User: Here are a bacterial ribosomal RNA large subunit methyltransferase H and a minibinder designed against it. How does the binder sit?

Target: MTVDLIVVGNLKERYLLEAQREYLKRLQRYGSVRVIEVKEARESKQTSEADIQKLLDEEAQSIREKLQPNTFRIGLVVEGKQLDSVAFSEKIESILTYQSSHLTFIIGGSHGLSSDFKKELNFRLSFSEMTFPHQLMRIIFLEQLYRAMRIRYNEPYHK

Starting design: GDDEDLDEAIEELADDIKLKAIIFIIIFKFLRKEYKKAAKENPDNPKKVRKFLMISLKFAKGWANDIIEDAEELEELEEERRRRRQ

Computed backbone of the complex, before any changes:
Amino acid sequence: MTVDLIVVGNLKERYLLEAQREYLKRLQRYGSVRVIEVKEARESKQTSEADIQKLLDEEAQSIREKLQPNTFRIGLVVEGKQLDSVAFSEKIESILTYQSSHLTFIIGGSHGLSSDFKKELNFRLSFSEMTFPHQLMRIIFLEQLYRAMRIRYNEPYHK
Amino acid sequence: GDDEDLDEAIEELADDIKLKAIIFIIIFKFLRKEYKKAAKENPDNPKKVRKFLMISLKFAKGWANDIIEDAEELEELEEERRRRRQ
Repeated sequence: MTVDLIVVGNLKERYLLEAQREYLKRLQRYGSVRVIEVKEARESKQTSEADIQKLLDEEAQSIREKLQPNTFRIGLVVEGKQLDSVAFSEKIESILTYQSSHLTFIIGGSHGLSSDFKKELNFRLSFSEMTFPHQLMRIIFLEQLYRAMRIRYNEPYHK
Repeated sequence: GDDEDLDEAIEELADDIKLKAIIFIIIFKFLRKEYKKAAKENPDNPKKVRKFLMISLKFAKGWANDIIEDAEELEELEEERRRRRQ
């Protein structure tokens, strides 16, 4: 199993960096899990809808440059399908069995993901109606992935 | 052996609970900050502030319930270890 997590922006707080490190350590026994940071596009003085669309398109291009060929693309977006831990684990297993041995999860920046880029996703996933800062969403995702892997391998993490 | 595997499972789950609890505190601090912001920005719209609070508390409850489930499982593993030592 190979998982890439492409995220727009970086972690700025030590406690988030430490949390990411701890989850990546826990995940390494299930496969290769990598975090790939792309630069968040700089906002202009005018924050019009057209300016936001340009920023999102720039970020989308940076994300595309980091995608591996034949990867199953999952975007974390608030309008995505909410899956509980068992359903998420089953979704991952189904993808690994029938679609690809490589999954890519994508978390957008402050303004989310480009509408055009969302059309390139194979699946849209949500963990909450709440819009979390993308830095915190990264940590929430790593915990959810770890829980899903424990369930997949029949570990006593979640029944 | 089996006893070493059980000891390792107990320590791993305890460490997982500790990490999840630390992340819960961080999430709760964020939710508190966003609640204060919502209340400040919507002084005449208490329904919007209450909806935000409800969504925030549902998320926090889910995270807390996961910690509780892990703690219950840890108690089961610790009981099993005690049984094996008898």

Reply: It lays two helices on the target. On the first, binder Glu12 and Asp16 form salt bridges with target arginines, while Ile23, Ile27 and Phe30 meet a hydrophobic patch that includes target Phe132, Leu136, Ile139 and Ile140. The second reaches from target Met130 to Arg147 and beyond. All structures and outcomes here are model predictions, so experiments could disagree.

User: What happens with I26K+F30I?

Reply: Predicted affinity falls, so the start remains the running best. Both new first-helix residues keep the old partners: Lys26 lies against target Tyr15, and Ile30 against target Phe132, Pro133 and Leu136. A charge and a smaller side chain may suit these surfaces less well. Binder Asp16 also loses its links to target Tyr146 and Arg150.

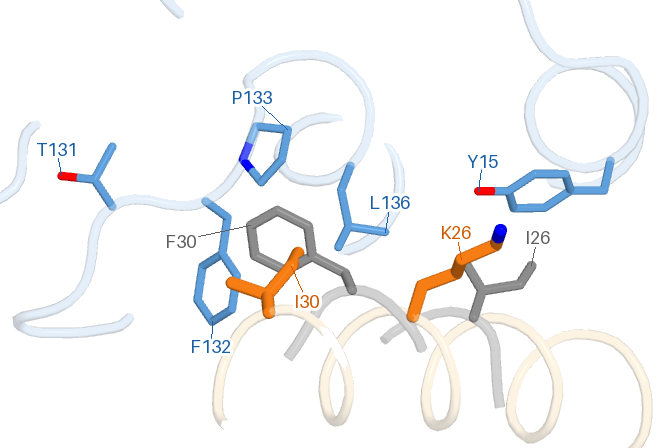
F30I and I26K near target Tyr15, Phe132, Pro133 and Leu136, with old side chains gray, new ones orange and target residues blue. The close-ups each come from a single predicted structure, whose polar contacts are dashed; the text follows the consensus of the predictions, so the two can differ.

User: And K20A+I55L?

Reply: This is a predicted gain and becomes the running best. On the first helix, Lys20 had a salt bridge to target Glu143 and a hydrogen bond to Tyr157, but sat near the positive Arg147. Alanine gives up those bonds and may relieve the repulsion. On the second helix, Leu55 keeps target Met130 and adds Glu129. Either swap could be responsible.

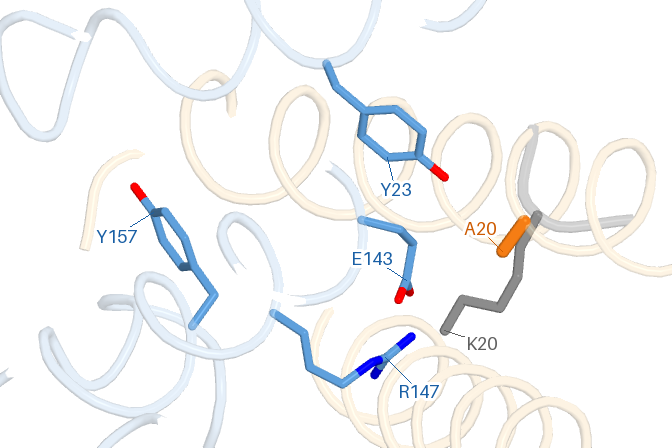
K20A beside target Tyr23, Glu143, Arg147 and Tyr157.

User: How does D15S+F30W do?

Reply: Predicted affinity rises, and both swaps carry forward. Binder Asp15 only grazed target Arg26, whereas serine hydrogen-bonds to it. Trp30 meets the same target residues as phenylalanine, Phe132, Pro133 and Leu136, and its broader ring may cover them more fully.

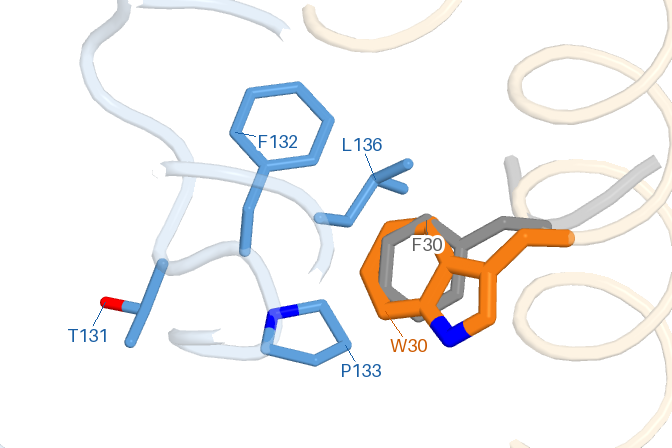
F30W beside target Thr131, Phe132, Pro133 and Leu136.

User: What about A20M+I67L?

Reply: It is predicted to be tolerated, leaving the running best unchanged. Met20 rests against target Glu143, which alanine hardly reached, while second-helix Leu67 loses isoleucine's faint contact with target Arg147. Greasy contact with a charged residue probably offers little.

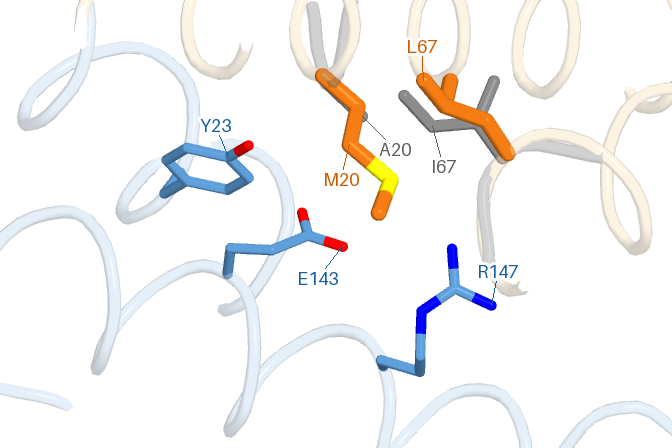
A20M and I67L near target Tyr23, Glu143 and Arg147.

User: What comes of E12D+F52L+F59Y?

Reply: It scores below the running best and is dropped. Binder Asp12 retains the salt bridge to target Arg29, and second-helix Leu52 still touches target Met130. Further along that helix, Phe59 lay against target Met130, Phe132 and Ile140; tyrosine keeps only Phe132 and picks up Ser128. Its hydroxyl may fit this hydrophobic spot poorly, though the other swaps could contribute.

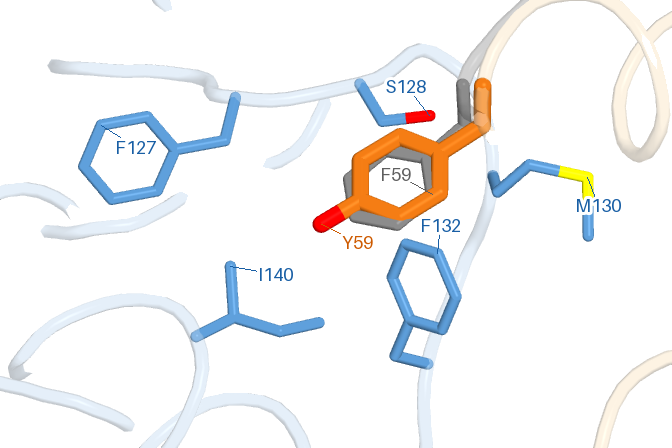
F59Y among target Phe127, Ser128, Met130, Phe132 and Ile140.

User: And E12V+F59Q?

Reply: The predicted loss is large, so neither swap stays. Binder Val12 cannot form the salt bridge to target Arg29 and merely brushes Tyr146. Gln59 gives up the ring's hydrophobic packing and skims the target loop from Phe127 to Glu129. Two likely anchors go together, so their costs cannot be separated.

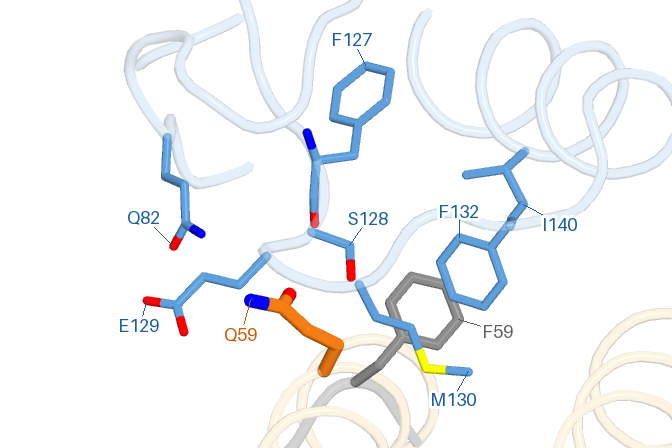
F59Q near target Phe127, Ser128, Glu129, Met130, Phe132 and Ile140.

User: How does I27F+D66L fare?

Reply: Predicted affinity is lower, and the running best holds. On the first helix, Ile27 nestled against target Leu136 and Ile140; phenylalanine meets Met130 and Phe132 instead, perhaps because it is too bulky for the original spot. On the second helix, Leu66 still touches target Arg147 but lacks aspartate's salt bridge.

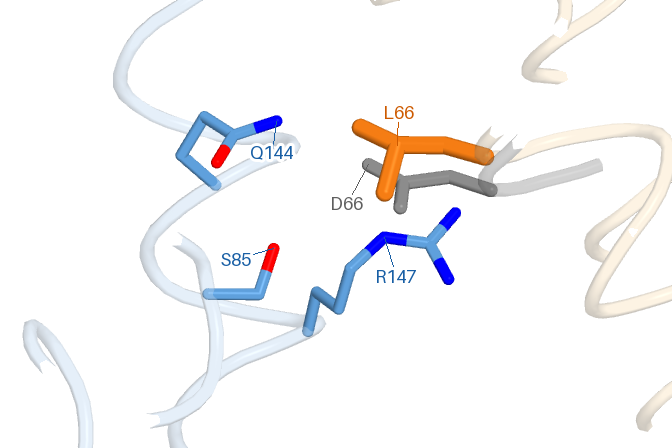
D66L beside target Ser85, Gln144 and Arg147.

User: What about K51R+A60L+W63F?

Reply: These second-helix swaps are together predicted to be advantageous, making a new running best. Arg51 forms a salt bridge with target Glu129, where lysine had no lasting contact. Phe63 keeps tryptophan's contact with target Glu143 but leaves Ile140, and neither Ala60 nor Leu60 holds on to the target. Binder Ile23 also gains target Tyr23. The salt bridge is a plausible cause, though it is not isolated.

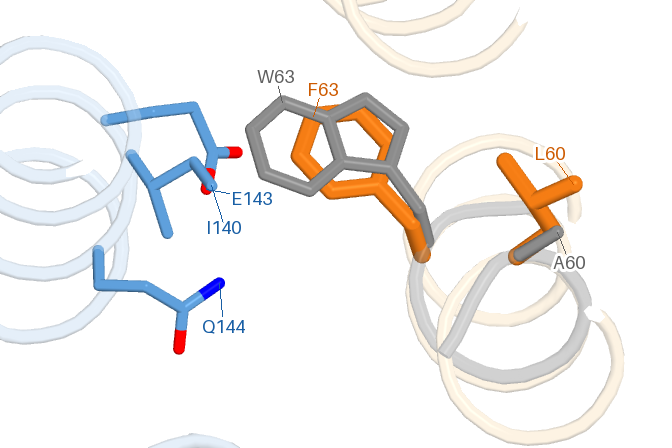
W63F and A60L near target Ile140, Glu143 and Gln144.

User: And I23V+S56G?

Reply: It scores above the running best and replaces it. First-helix Val23 keeps target Tyr23 and Ile139, and second-helix Gly56, like serine, scarcely touches target Met130. Nearby, binder Trp30 gains target Met130, binder Leu31 loses it, and binder Phe59 trades it for target Ser128. Smaller side chains may let the helices settle differently, but the contacts give no clear explanation.

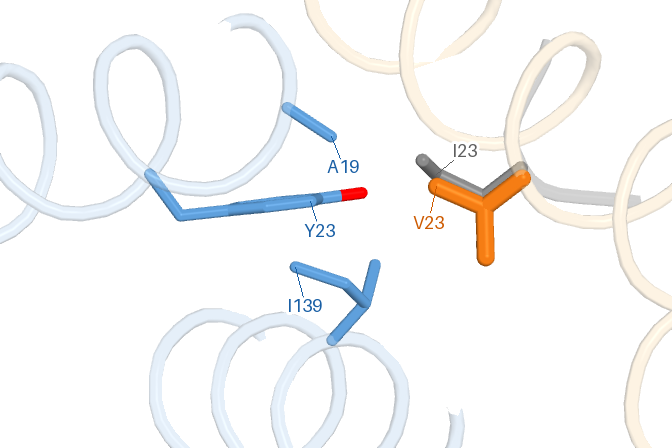
I23V beside target Ala19, Tyr23 and Ile139.

User: What happens with E12Q+D44G+D66G?

Reply: Predicted affinity falls sharply, and the variant is set aside. Binder Gln12 trades the salt bridge to target Arg29 for a hydrogen bond to Tyr146. Gly66 loses both the salt bridge to target Arg147 and a hydrogen bond to Ser85. Position 44, in the binder's loop, has no stable contact either way. The binder shifts, and its Asp16 parts from target Tyr146 and Arg150, suggesting that the acids help hold it in register.

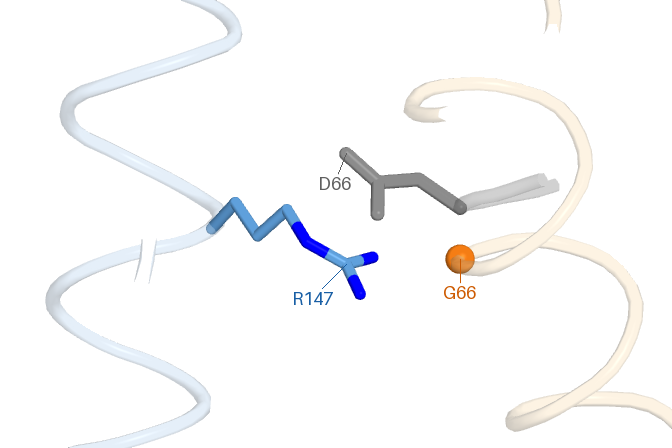
D66G beside target Arg147, with the old binder laid onto the new pose.

User: How does E12D+A20I+E80D do?

Reply: It is predicted to be severely damaging and is not kept. No reliable placement emerges, so the new contacts are unknown. Binder Glu12 had paired with target Arg29, Ala20 sat lightly by target Tyr23, Glu143 and Arg147, and second-helix Glu80 had no regular partner. Aspartate at 12 kept its salt bridge earlier and methionine fitted at 20, so crowding by the branched isoleucine is one guess.

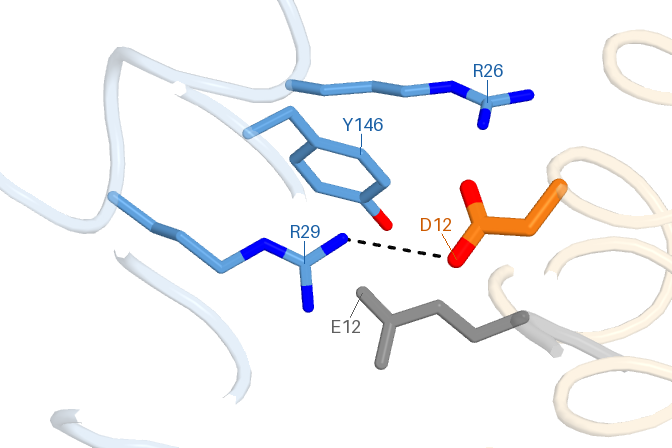
E12D near target Arg26, Arg29 and Tyr146.

User: What about F52Y+L77Y?

Reply: This scores far below the running best, which stands. On the second helix, Phe52 rested on target Met130 and Leu77 on target Tyr157. Tyrosine adds a hydroxyl at both sites and bulk at 77, which might disturb the packing, but the pose is too uncertain to tell.

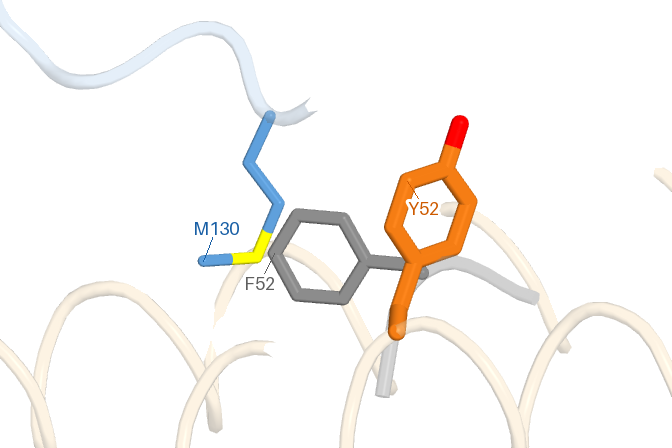
F52Y beside target Met130.

User: And G1M+I26M?

Reply: Predicted affinity is about the same, so neither is adopted. Position 1, at the binder's loose tip, stays clear of the target. Binder Met26 packs against target Tyr15 as isoleucine did, apparently an even hydrophobic exchange.

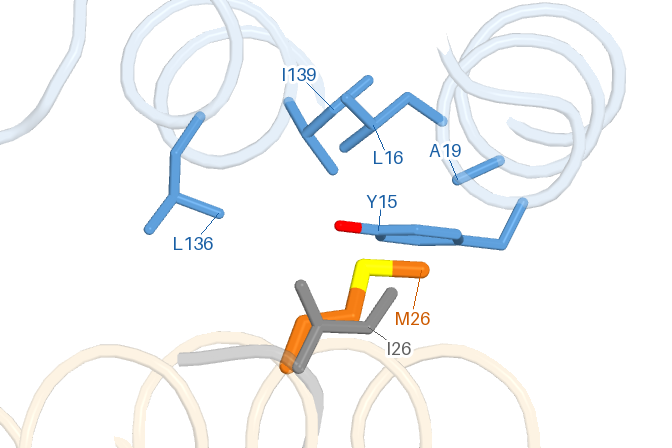
I26M near target Tyr15, Leu16, Ala19, Leu136 and Ile139.

User: What comes of L6Y+D16F?

Reply: A steep predicted loss leaves the running best in place. Position 6, early in the first helix, has no settled contact before or after. Binder Asp16 formed salt bridges with target Arg26 and Arg150 and a hydrogen bond with Tyr146; phenylalanine only leans on Arg26. Losing that network is the likelier cause. Contacts loosen elsewhere too, including binder Ile27 with target Leu136 and binder Asp66 with target Ser85.

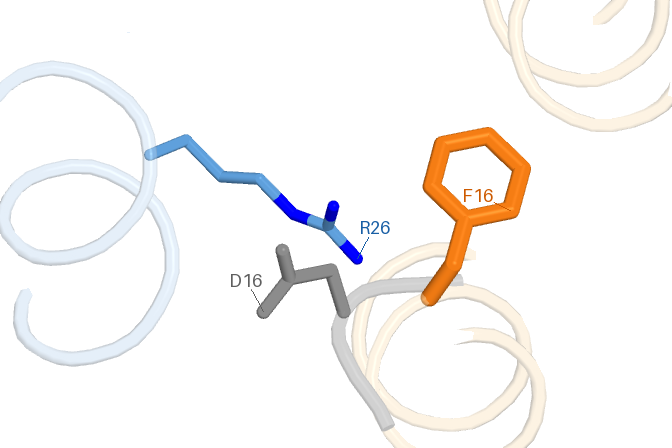
D16F beside target Arg26, with the old binder laid onto the new pose.

User: How does I26M+E73Q fare?

Reply: It scores level with the running best and is not carried forward. Binder Met26 again lies on target Tyr15. On the second helix, Glu73 has no persistent contact in the running best, while glutamine packs against target Tyr157 and hydrogen-bonds to its backbone. A bond at the interface's edge may do little more than replace one to water.

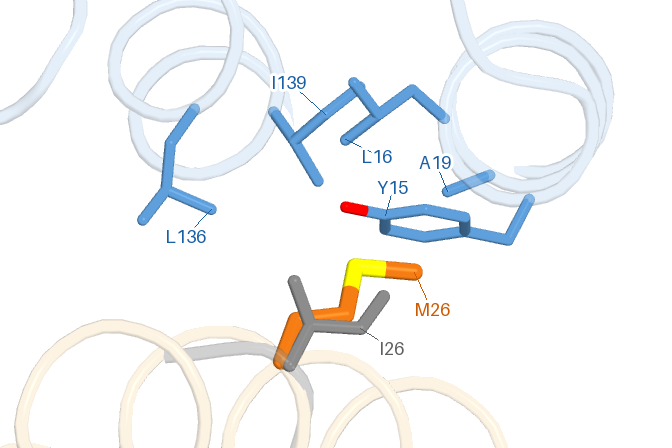
I26M beside target Tyr15, Leu16, Ala19, Leu136 and Ile139.

User: And I27Y+L55W?

Reply: Predicted affinity is much lower, so both are discarded. Binder Tyr27 keeps target Leu136 and Ile140 and even hydrogen-bonds to the Ile140 backbone. Trp55 retains target Glu129 but loses Met130, and binder Arg51 loses its salt bridge to target Glu129. The large rings may crowd sites suited to smaller side chains; both variants with an aromatic at 27 lose ground in the predictions, though each has another swap.

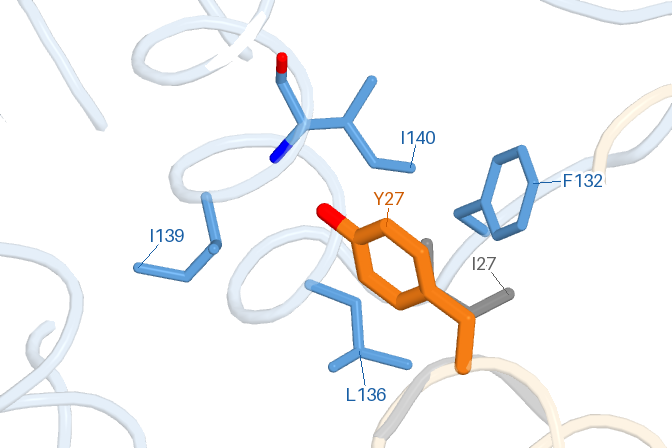
I27Y among target Phe132, Leu136, Ile139 and Ile140.

User: What about I27V+D66E+R84Y?

Reply: The set is predicted to be tolerated, and the running best stays. Binder Val27 preserves the packing on target Leu136 and Ile140. Glu66 keeps aspartate's bonds to target Ser85 and Arg147 and adds one to Gln144, but nears the negative Glu143, which may offset that. Position 84, near the end of the second helix, engages the target with neither residue.

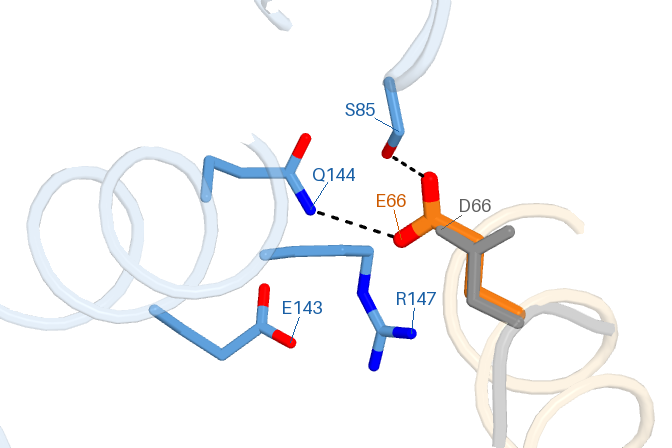
D66E among target Ser85, Glu143, Gln144 and Arg147.

User: What happens with I26M+N65G?

Reply: Predicted affinity barely moves, and neither swap is retained. Binder Met26 once more takes over isoleucine's contact with target Tyr15. Second-helix position 65 makes no sustained contact as asparagine or glycine, and glycine's tendency to loosen helices brings no evident penalty.

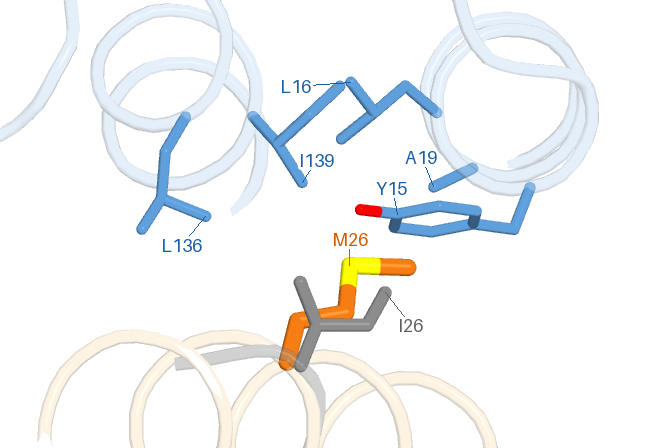
I26M facing target Tyr15, Leu16, Ala19, Leu136 and Ile139.

User: Which design comes out best overall?

Reply: The one combining D15S+K20A+I23V+F30W+K51R+I55L+S56G+A60L+W63F. Its predicted affinity is far higher than the start's, and its interface is modelled with confidence.

Final design: GDDEDLDEAIEELASDIKLAAIVFIIIFKWLRKEYKKAAKENPDNPKKVRRFLMLGLKFLKGFANDIIEDAEELEELEEERRRRRQ

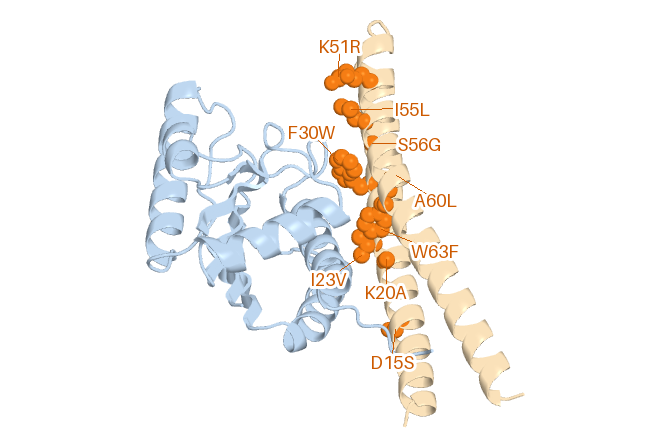
The whole final complex, with the target pale blue, the binder pale orange and side chains that differ from the start as orange spheres.

User: So what does this target want from a binder?

Reply: The predictions favor acids facing its arginines and closely fitted hydrophobic side chains on the neighboring patch, though combined swaps leave individual credit uncertain. On the polar side, they favor binder Glu12 for target Arg29, Asp16 for target Arg26, Arg150 and Tyr146, and aspartate or glutamate at 66 for target Arg147. In the final model, binder Asp70 also pairs with target Arg147 and Arg150, Ser15 with target Arg26, and Arg51 with target Glu129.

On the hydrophobic side, they favor binder Val23 against target Tyr23 and Ile139, isoleucine or methionine at 26 against target Tyr15, and isoleucine or valine at 27 against target Leu136 and Ile140. Binder Trp30 and Phe59 supply rings around target Phe132, while binder Phe52 and Leu55 cover target Met130. Alanine suffices at binder position 20.

The predictions argue against removing the charge at binder positions 12, 16 or 66, putting aromatic rings at 27 or 55, or making 59 more polar. More tentatively, they discourage isoleucine at 20 and tyrosines at 52 and 77.